# Minibinder variants against a Steroidobacteraceae DUF4404 protein

The target was a DUF4404 domain-containing protein from Steroidobacteraceae, possibly a single domain of it.

Target sequence: MSQDIQQHILALHARLEGLDRDSVDSRTRESLMLLLSDLTRLLGAASLDNEDHPLTERLEQLAVSFEAEHPAVGTAVRQLIDALAKAGI

Starting binder: MKEEKKEKIKEKLKEKLERLVKIFKELIEELGVEKEEVIGAAEFANLILVLAAVIIYKKKPGDEGAEELLEEILEIAEELFEKFKKEVN

Here is the predicted structure of the unmutated complex.
């Protein structure tokens, strides 16, 4: 993992705490926090596995929840995630 | 990853990011959504994009071309989002 990507992830914890609580539903915010926490642990340890919910599936569920709250923005974000996945192949 | 393919993918992703920022502006200018709410949604969208990029990279470790593309896209997204926030304040 490049140092630049690690810096982006470390900054996410602070940015999430500064985020306006009214911008998204509390369950959507909690899903992001849990996913970010698991990703942070995976960066620190090679052997930590998530149980039955792979990170990709959890990300998709998070994006769907966000889209339900912000339809136009959420649709564009999901399209970006899809394009990123195709680029990463 | 071939450099030509990477540049084509980067341009496509940049176009999608520009479209997303246009949606942020339309929410304020056309639909009358409060600036603070749109800025909060934009910040959450950016957090989701960072998470997506890292998760996608983890599925294909060791591909330096893909890692570089993802880092460049995250930098472009941050520049566009910061410019948007300055323009609406």

All structures and binding outcomes here were predicted by computation, and none was measured.

## 1. K16F, I48L

Changing K16 to phenylalanine and I48 to leucine gave a large predicted loss against the starting design, the first parent. Binder K16, in helix 1, had lain against target L80 and A83, while I48, in helix 2, had met target L62, F66 and V77. The variant could not be placed reliably on the target, so its contacts were unknown and neither change could be singled out.

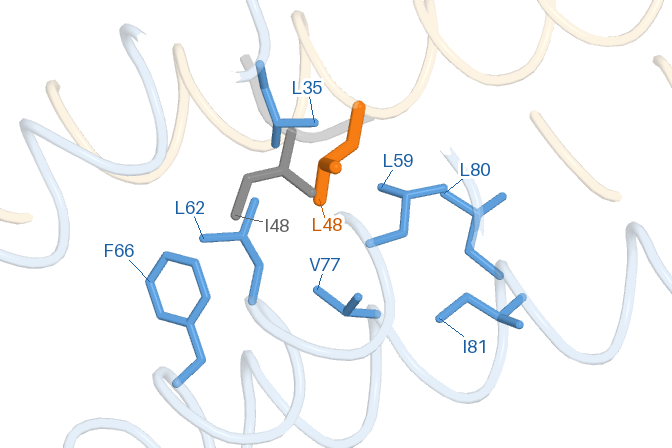
I48L near target L62, F66 and V77, with the old side chain gray, the new one orange and target residues blue. Throughout, dashed lines are the polar contacts of just the one model drawn; the description keeps to bonds found in a majority of the models.

## 2. M1S, E43T, A52S, K58F

These four changes scored far below the parent. Binder A52 had sat against target L59 and I81, and K58 against target L43, whereas M1 and E43 were peripheral. No dependable binding mode emerged. A serine hydroxyl between hydrophobic side chains may have been costly, though it was not tested alone.

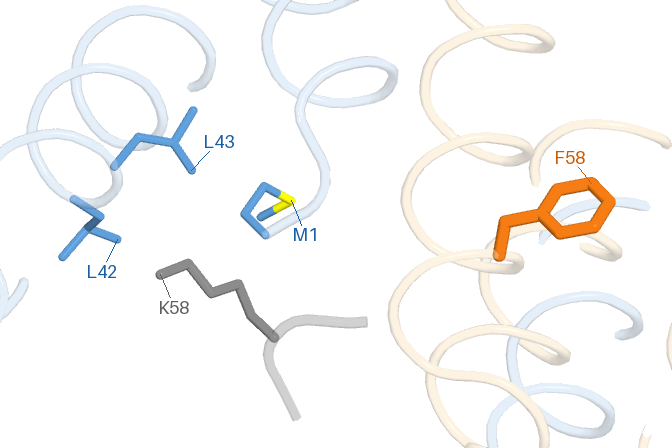
K58F, overlaid on the parent's pose, near target M1, L42 and L43.

## 3. L20G, F44L, K59I, I73L

The variant with L20G, F44L, K59I and I73L showed a large predicted loss. In the parent, binder L20 had covered target V73, A76, V77 and L80, and F44 had reached target L19, V24, T28, R29, L32, L62 and F66. Binder K59 and I73 only grazed the target. The new complex was too uncertain to read, but shrinking two well-embedded hydrophobic side chains was a plausible cause.

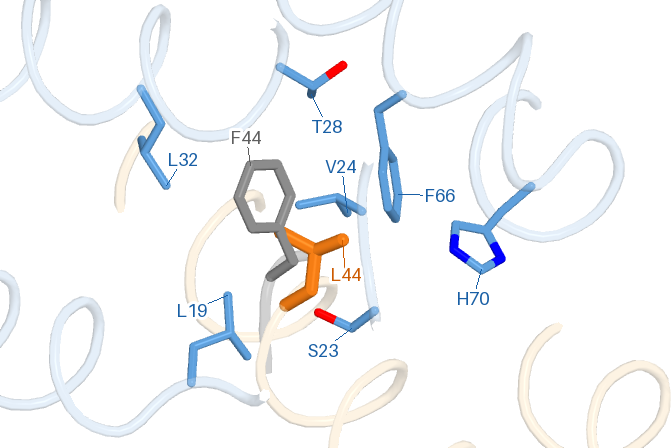
F44L, overlaid on the parent's pose, near target L19, V24, L32 and F66.

## 4. L69A, L74I

Together, L69A and L74I in helix 3 scored far below the parent. Binder L74 had rested on target H8, and L69 had only brushed target A87. The variant's placement was uncertain, and these modest contacts did not explain so large a drop.

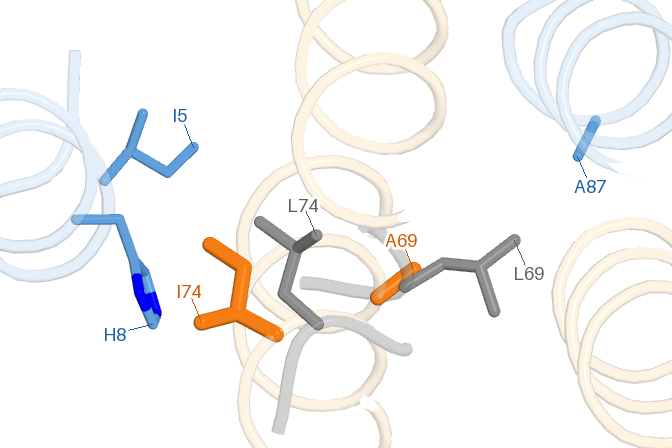
L74I and L69A, overlaid on the parent's pose, near target I5, H8 and A87.

## 5. N46G, K83E

Pairing N46G with K83E brought a large predicted loss. Binder N46 had made slight contact with target R15, and K83 had no consistent partner. The prediction settled on no clear arrangement. The old contacts explained little, although glycine in the middle of helix 2 could have destabilized a helix that carried much of the interface.

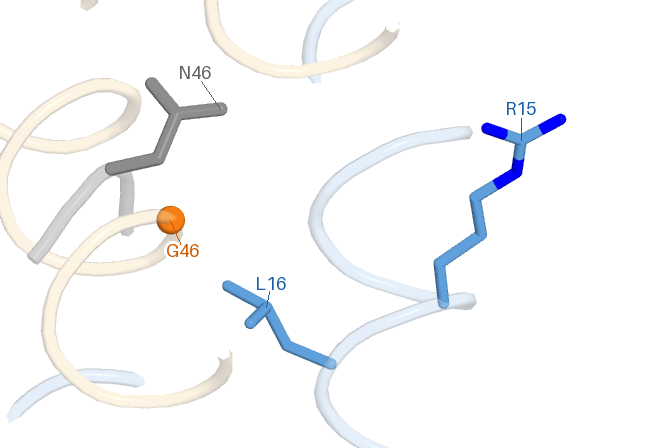
N46G near target R15 and L16.

## 6. K16H, I23H, I56V

The combination of K16H, I23H and I56V fell far below the parent. Binder K16 had contacted target L80 and A83, I23 target A72 and V73, and I56 target L84 and A85. No trustworthy complex was obtained. Polar rings and a shorter valine may have covered these nonpolar surfaces less well.

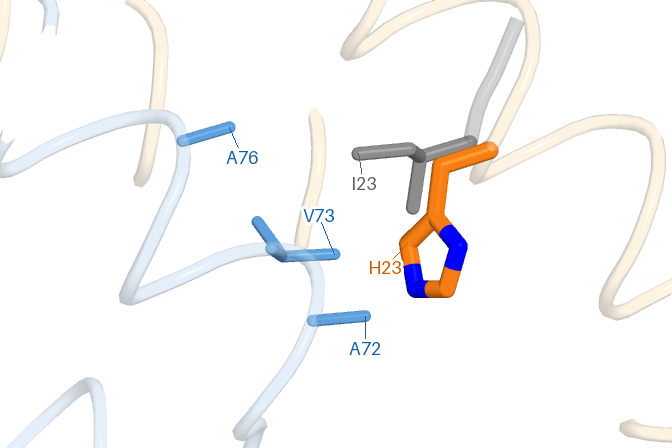
I23H, overlaid on the parent's pose, near target A72, V73 and A76.

## 7. L20Q, I23K, E71D, E78D

A large predicted loss followed L20Q, I23K, E71D and E78D, and the starting design remained the parent. Binder L20 and I23 had together covered the hydrophobic stretch from target A72 to L80, probably a poor setting for an amide and a charge. Binder E71 had hydrogen-bonded to target S2 near the like-charged D4, and E78 had skimmed target H8. The variant's own contacts could not be established.

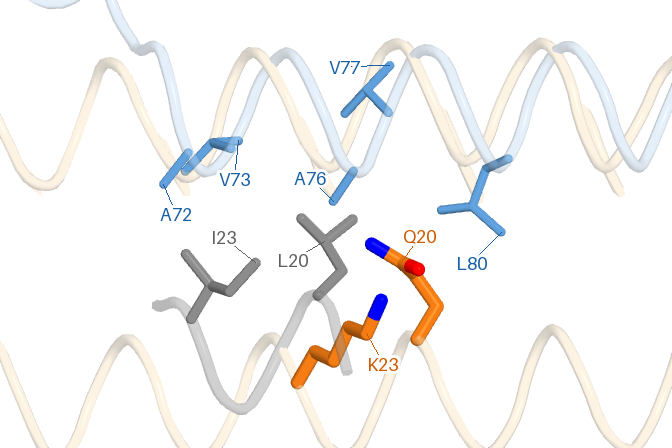
L20Q and I23K, overlaid on the parent's pose, near target A72, V73, A76, V77 and L80.

## 8. A41I, I55V, K58I

With A41I, I55V and K58I, all in helix 2, the variant scored above the parent and replaced it. Binder I41 kept alanine's contacts with target F66 and H70 and also reached V73. Binder V55 retained target L55 and L59 and added L39, while position 58 switched from target L43 to target L48. Fuller hydrophobic coverage may have produced the gain, but no single change could be credited.

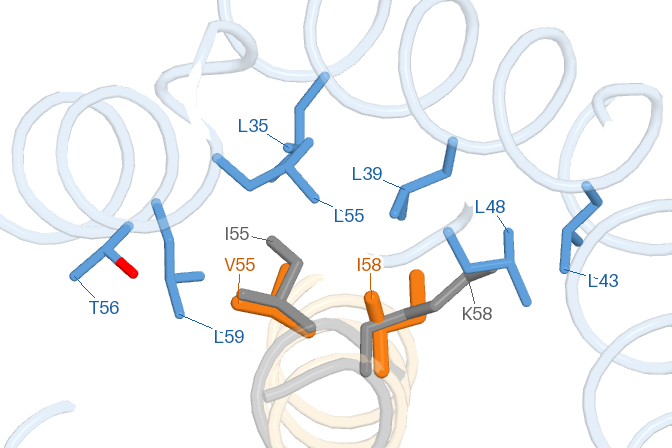
I55V and K58I near target L39, L43, L48, L55 and L59.

## 9. L47I, I48L, K60Q, D63K

Adding L47I, I48L, K60Q and D63K gave a large predicted gain, and all four were carried forward. Binder I47 kept target L12, R15, L16 and L32. Binder L48 held target L62 and V77 and exchanged F66 for A63. In the binder's loop, Q60 kept target G88 but lost I89, and K63 came into light contact with G88.

Elsewhere, the backbone of binder E37 gained a hydrogen bond to target S23, and binder L49 reached target V77, while contacts with target R29, L39 and D4 dropped away. Different side-chain branching may have seated helix 2 better. I48L had also been part of variant 1, so either K16F drove that loss or the leucine depended on its context.

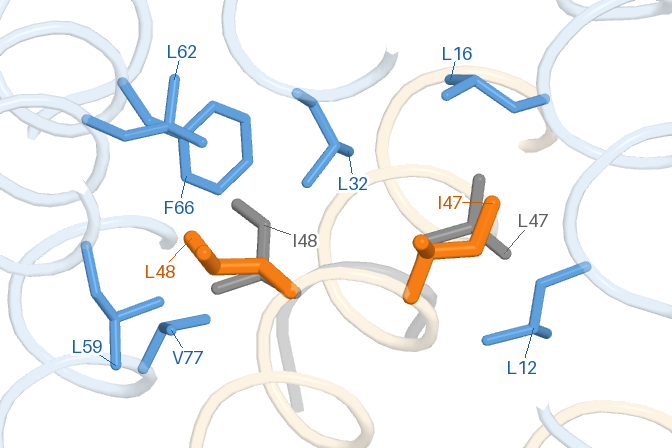
I48L and L47I near target L12, L16, L32, L62 and V77.

## 10. L49M, L51M

Methionines at binder positions 49 and 51 scored far below the new parent. M49 kept target L80 but traded V77 for L84, and M51 retained target L32, L35 and L36. Binder A52 lost target L59, V50 lost target H8 and I41 lost target S23, although binder Y57 and E71 gained contacts near the target's N-terminus. The longer, more flexible side chains may have shifted the fit even though they stayed hydrophobic.

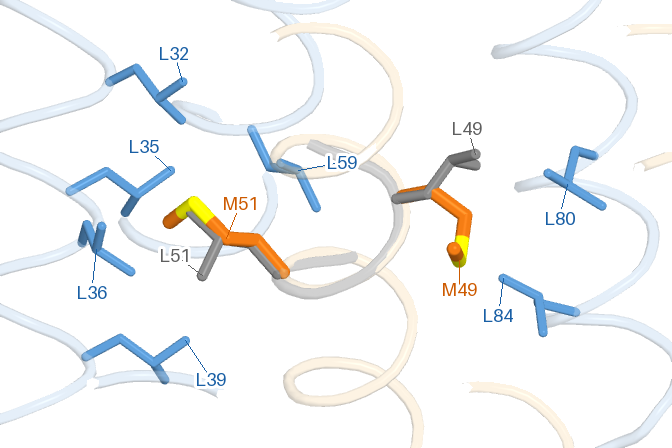
L51M and L49M near target L32, L35, L36, L80 and L84.

## 11. E37R, F44L

E37R with F44L produced a large predicted loss. Binder E37 had contacted target D22 and made a backbone hydrogen bond to S23, whereas arginine only brushed target H70. Binder L44 still met target L19, V24 and F66 but no longer reached T28 or L32, and the neighboring I41 lost target S23 and F66. As in variant 3, leucine may have been too small to replace the aromatic ring.

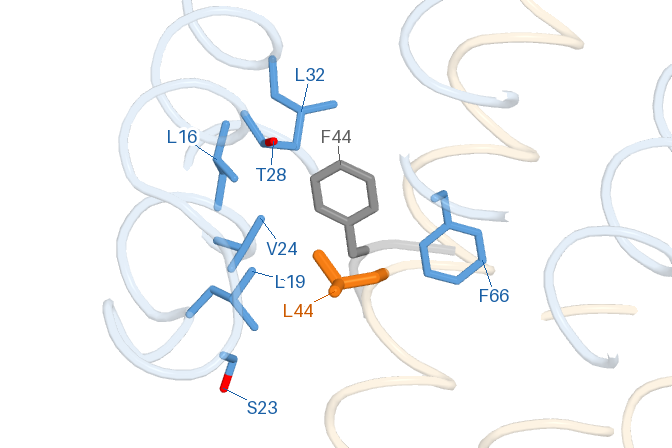
F44L near target L19, V24, T28, L32 and F66.

## 12. L13I, L51F, Y57I

This set of L13I, L51F and Y57I landed far below the parent. Binder L13 had contacted target A83 and L84, L51 target L32, L35 and L36, and Y57 target M1 and I89. The binding mode was unresolved. A rigid ring at 51 could have crowded the target's leucines, though the other changes also altered interface side chains.

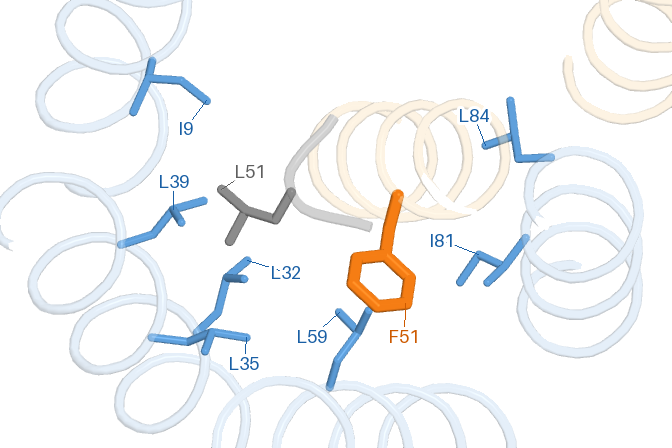
L51F, overlaid on the parent's pose, near target L32, L35 and L39.

## 13. E37R, I47Q, L51E, E67Q

The predicted loss from E37R, I47Q, L51E and E67Q was large, and no reliable complex formed. Binder I47 and L51 had faced a leucine-rich surface including target L12, L16, L32 and L36, where burying an amide and a carboxylate would probably be costly. The other changes affected binder E37, beside target S23, and E67, which had hydrogen-bonded to target S2 and its backbone.

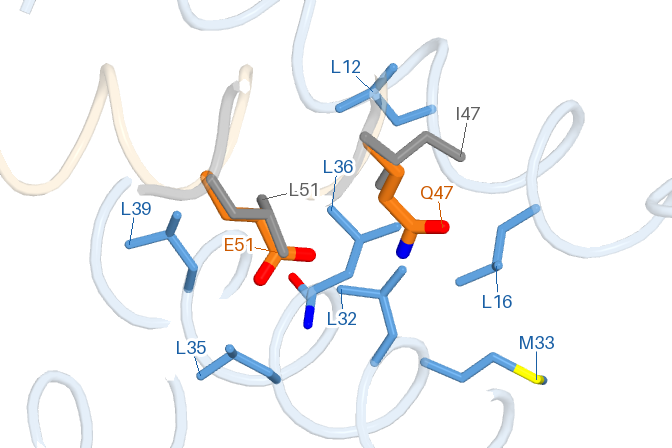
L51E and I47Q, overlaid on the parent's pose, near target L12, L16, L32 and L36.

## 14. A52L, P61Q

A52L and P61Q together scored far below the parent. Binder A52 had fitted against target L59 and I81, while P61, in a loop, had no lasting target contact. The variant's position was poorly defined. Along with A52S in variant 2, this suggested a site suited to a small nonpolar residue, although losing the proline could also have altered the loop.

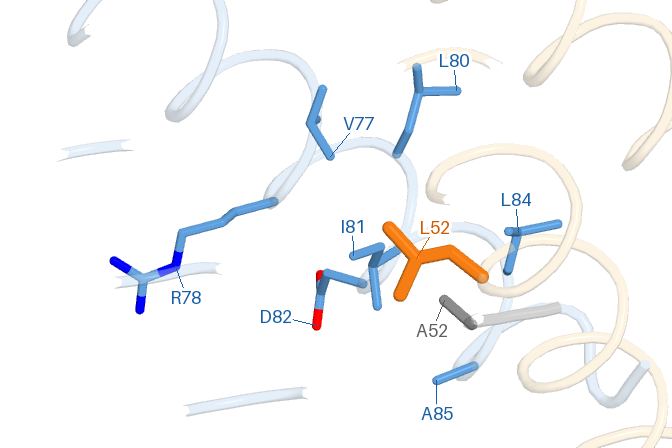
A52L, overlaid on the parent's pose, near target L80, I81 and L84.

## 15. E43Q, P61L

Introducing E43Q and P61L led to a large predicted loss. In this parent, binder E43 formed a salt bridge with target R15 and lay against L19. Neutral glutamine could not keep that charge pairing, but no credible complex was available to inspect. Binder P61 had again been replaced, so a change in loop shape was another possible cause.

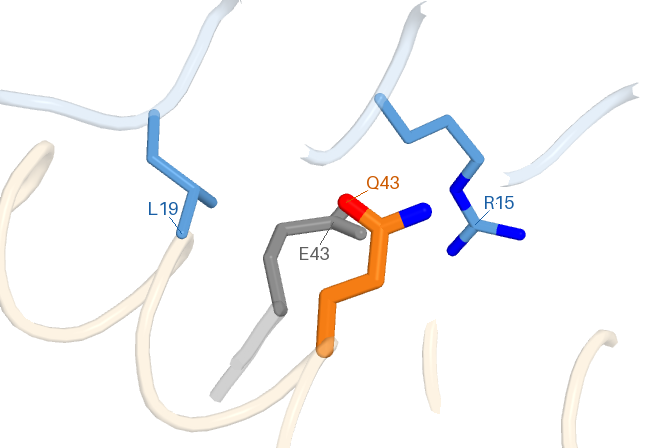
E43Q, overlaid on the parent's pose, near target R15 and L19.

## 16. F44Q, Q60Y, E67D

The variant carrying F44Q, Q60Y and E67D scored far below the parent. Binder Q44 kept only target V24 and F66, giving up L19, T28 and L32. The shorter binder D67 lost the hydrogen bonds to target S2 and the contact with I5, while Y60 met target I89 in place of G88. The hydrogen bond from binder E37 to target S23 also disappeared. Reduced hydrophobic burial and lost hydrogen bonds probably both contributed.

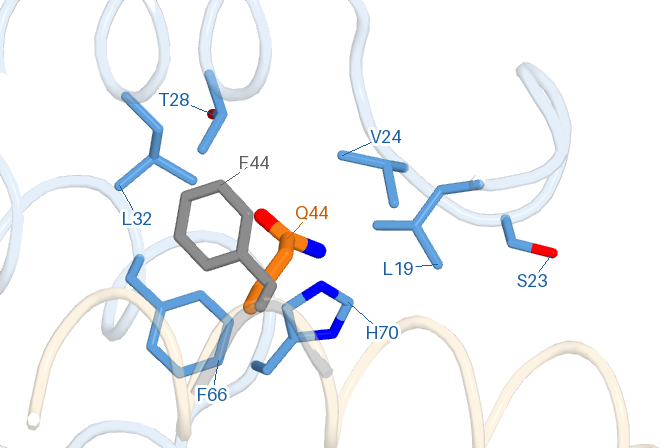
F44Q near target L19, V24, T28, L32 and F66.

## 17. V55I, E71K

Restoring isoleucine with V55I and adding E71K gave a predicted gain, and this variant became the parent. Binder V55 had by then made only light contacts, whereas I55 nestled against target L35, L39, L55 and L59. Binder K71 gave up glutamate's hydrogen bond to target S2 but turned a like-charge encounter with target D4 into a salt bridge. Both changes looked chemically favorable, though their shares were not separable. The earlier gain in variant 8 may therefore have owed little to valine.

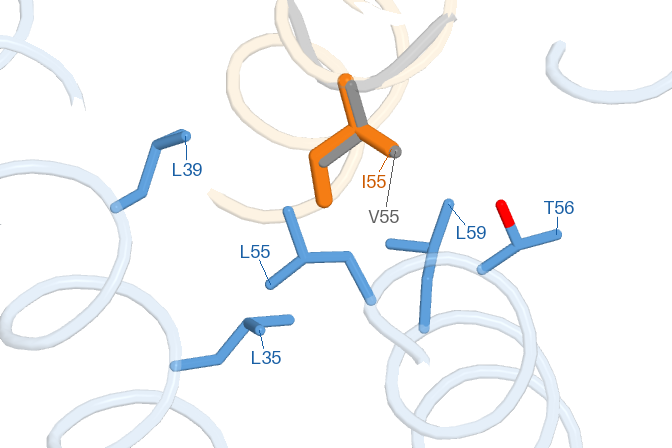
V55I near target L35, L39, L55 and L59.

## 18. E37Y, A53K, K59H, E67Q

These changes, E37Y, A53K, K59H and E67Q, caused a large predicted loss and left the binding mode uncertain. Binder E37 had contacted target D22 and S23, and E67 had hydrogen-bonded to target S2. Binder K59 had grazed target H53 and T56, and A53 target L84. A long, charged lysine near that leucine may have fitted poorly, but the cause was not isolated.

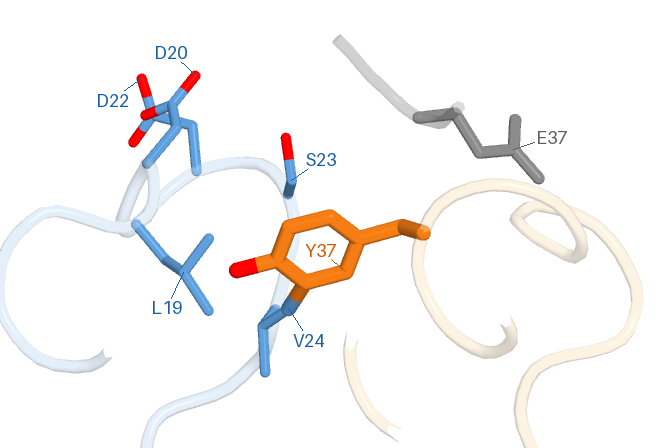
E37Y near target D22, S23 and V24.

## 19. A42S, I47L, L51K

With A42S, I47L and L51K, the design scored far below the parent and could not be docked convincingly. Binder A42 had no regular target partner, and leucine at 47 had been tolerated in earlier parents. L51K was thus the likeliest cause, since it put a charge where leucine had met target L32, L35 and L36.

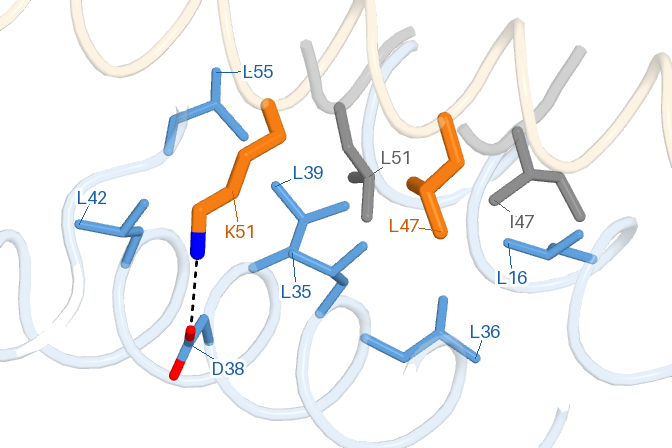
L51K and I47L near target L16, L35, L36 and L39.

## Final design

Variant 17 was the best overall. It scored far above the starting design, had a confidently predicted interface, and carried A41I, L47I, I48L, K58I, K60Q, D63K and E71K.

Final sequence: MKEEKKEKIKEKLKEKLERLVKIFKELIEELGVEKEEVIGIAEFANILLVLAAVIIYIKQPGKEGAEELLKEILEIAEELFEKFKKEVN

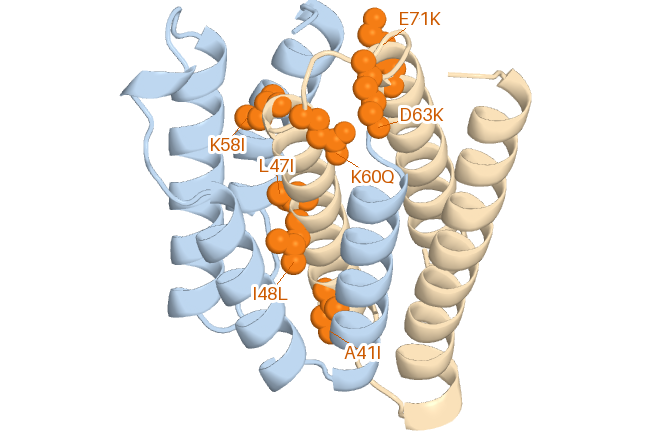
The final complex, with the target pale blue, the binder pale orange and side chains that differ from the start as orange spheres.

## What the predictions favored for this target

The predictions favored a broad hydrophobic interface centered on binder helix 2. This called for an aromatic F44 against target L19, V24, T28, L32 and F66, and a small A52 against target L59 and I81. Branched aliphatic side chains suited the rest: binder I41 near target F66 and V73, I47 near target L12 and L16, L48 near target L62 and V77, L51 near target L32 and L36, and I55 near target L35 and L39. In helix 1, binder L13, L20 and I23 covered the nonpolar face between target A72 and L84.

At the rim, the favored design used complementary polar groups. Binder K71 paired with target D4, and binder E43, E78 and E82 with target R15. Binder E67 hydrogen-bonded to target S2, and K63 to the backbone of target G88.

The predictions argued against polar or charged residues at binder positions 20, 23, 44, 47 and 51, a smaller residue at 44, and a larger one at 52. Variants with methionine or phenylalanine at 51, glycine within a helix, or a replacement for P61 also fared poorly. Every variant combined several changes, so these preferences were inferences rather than isolated effects.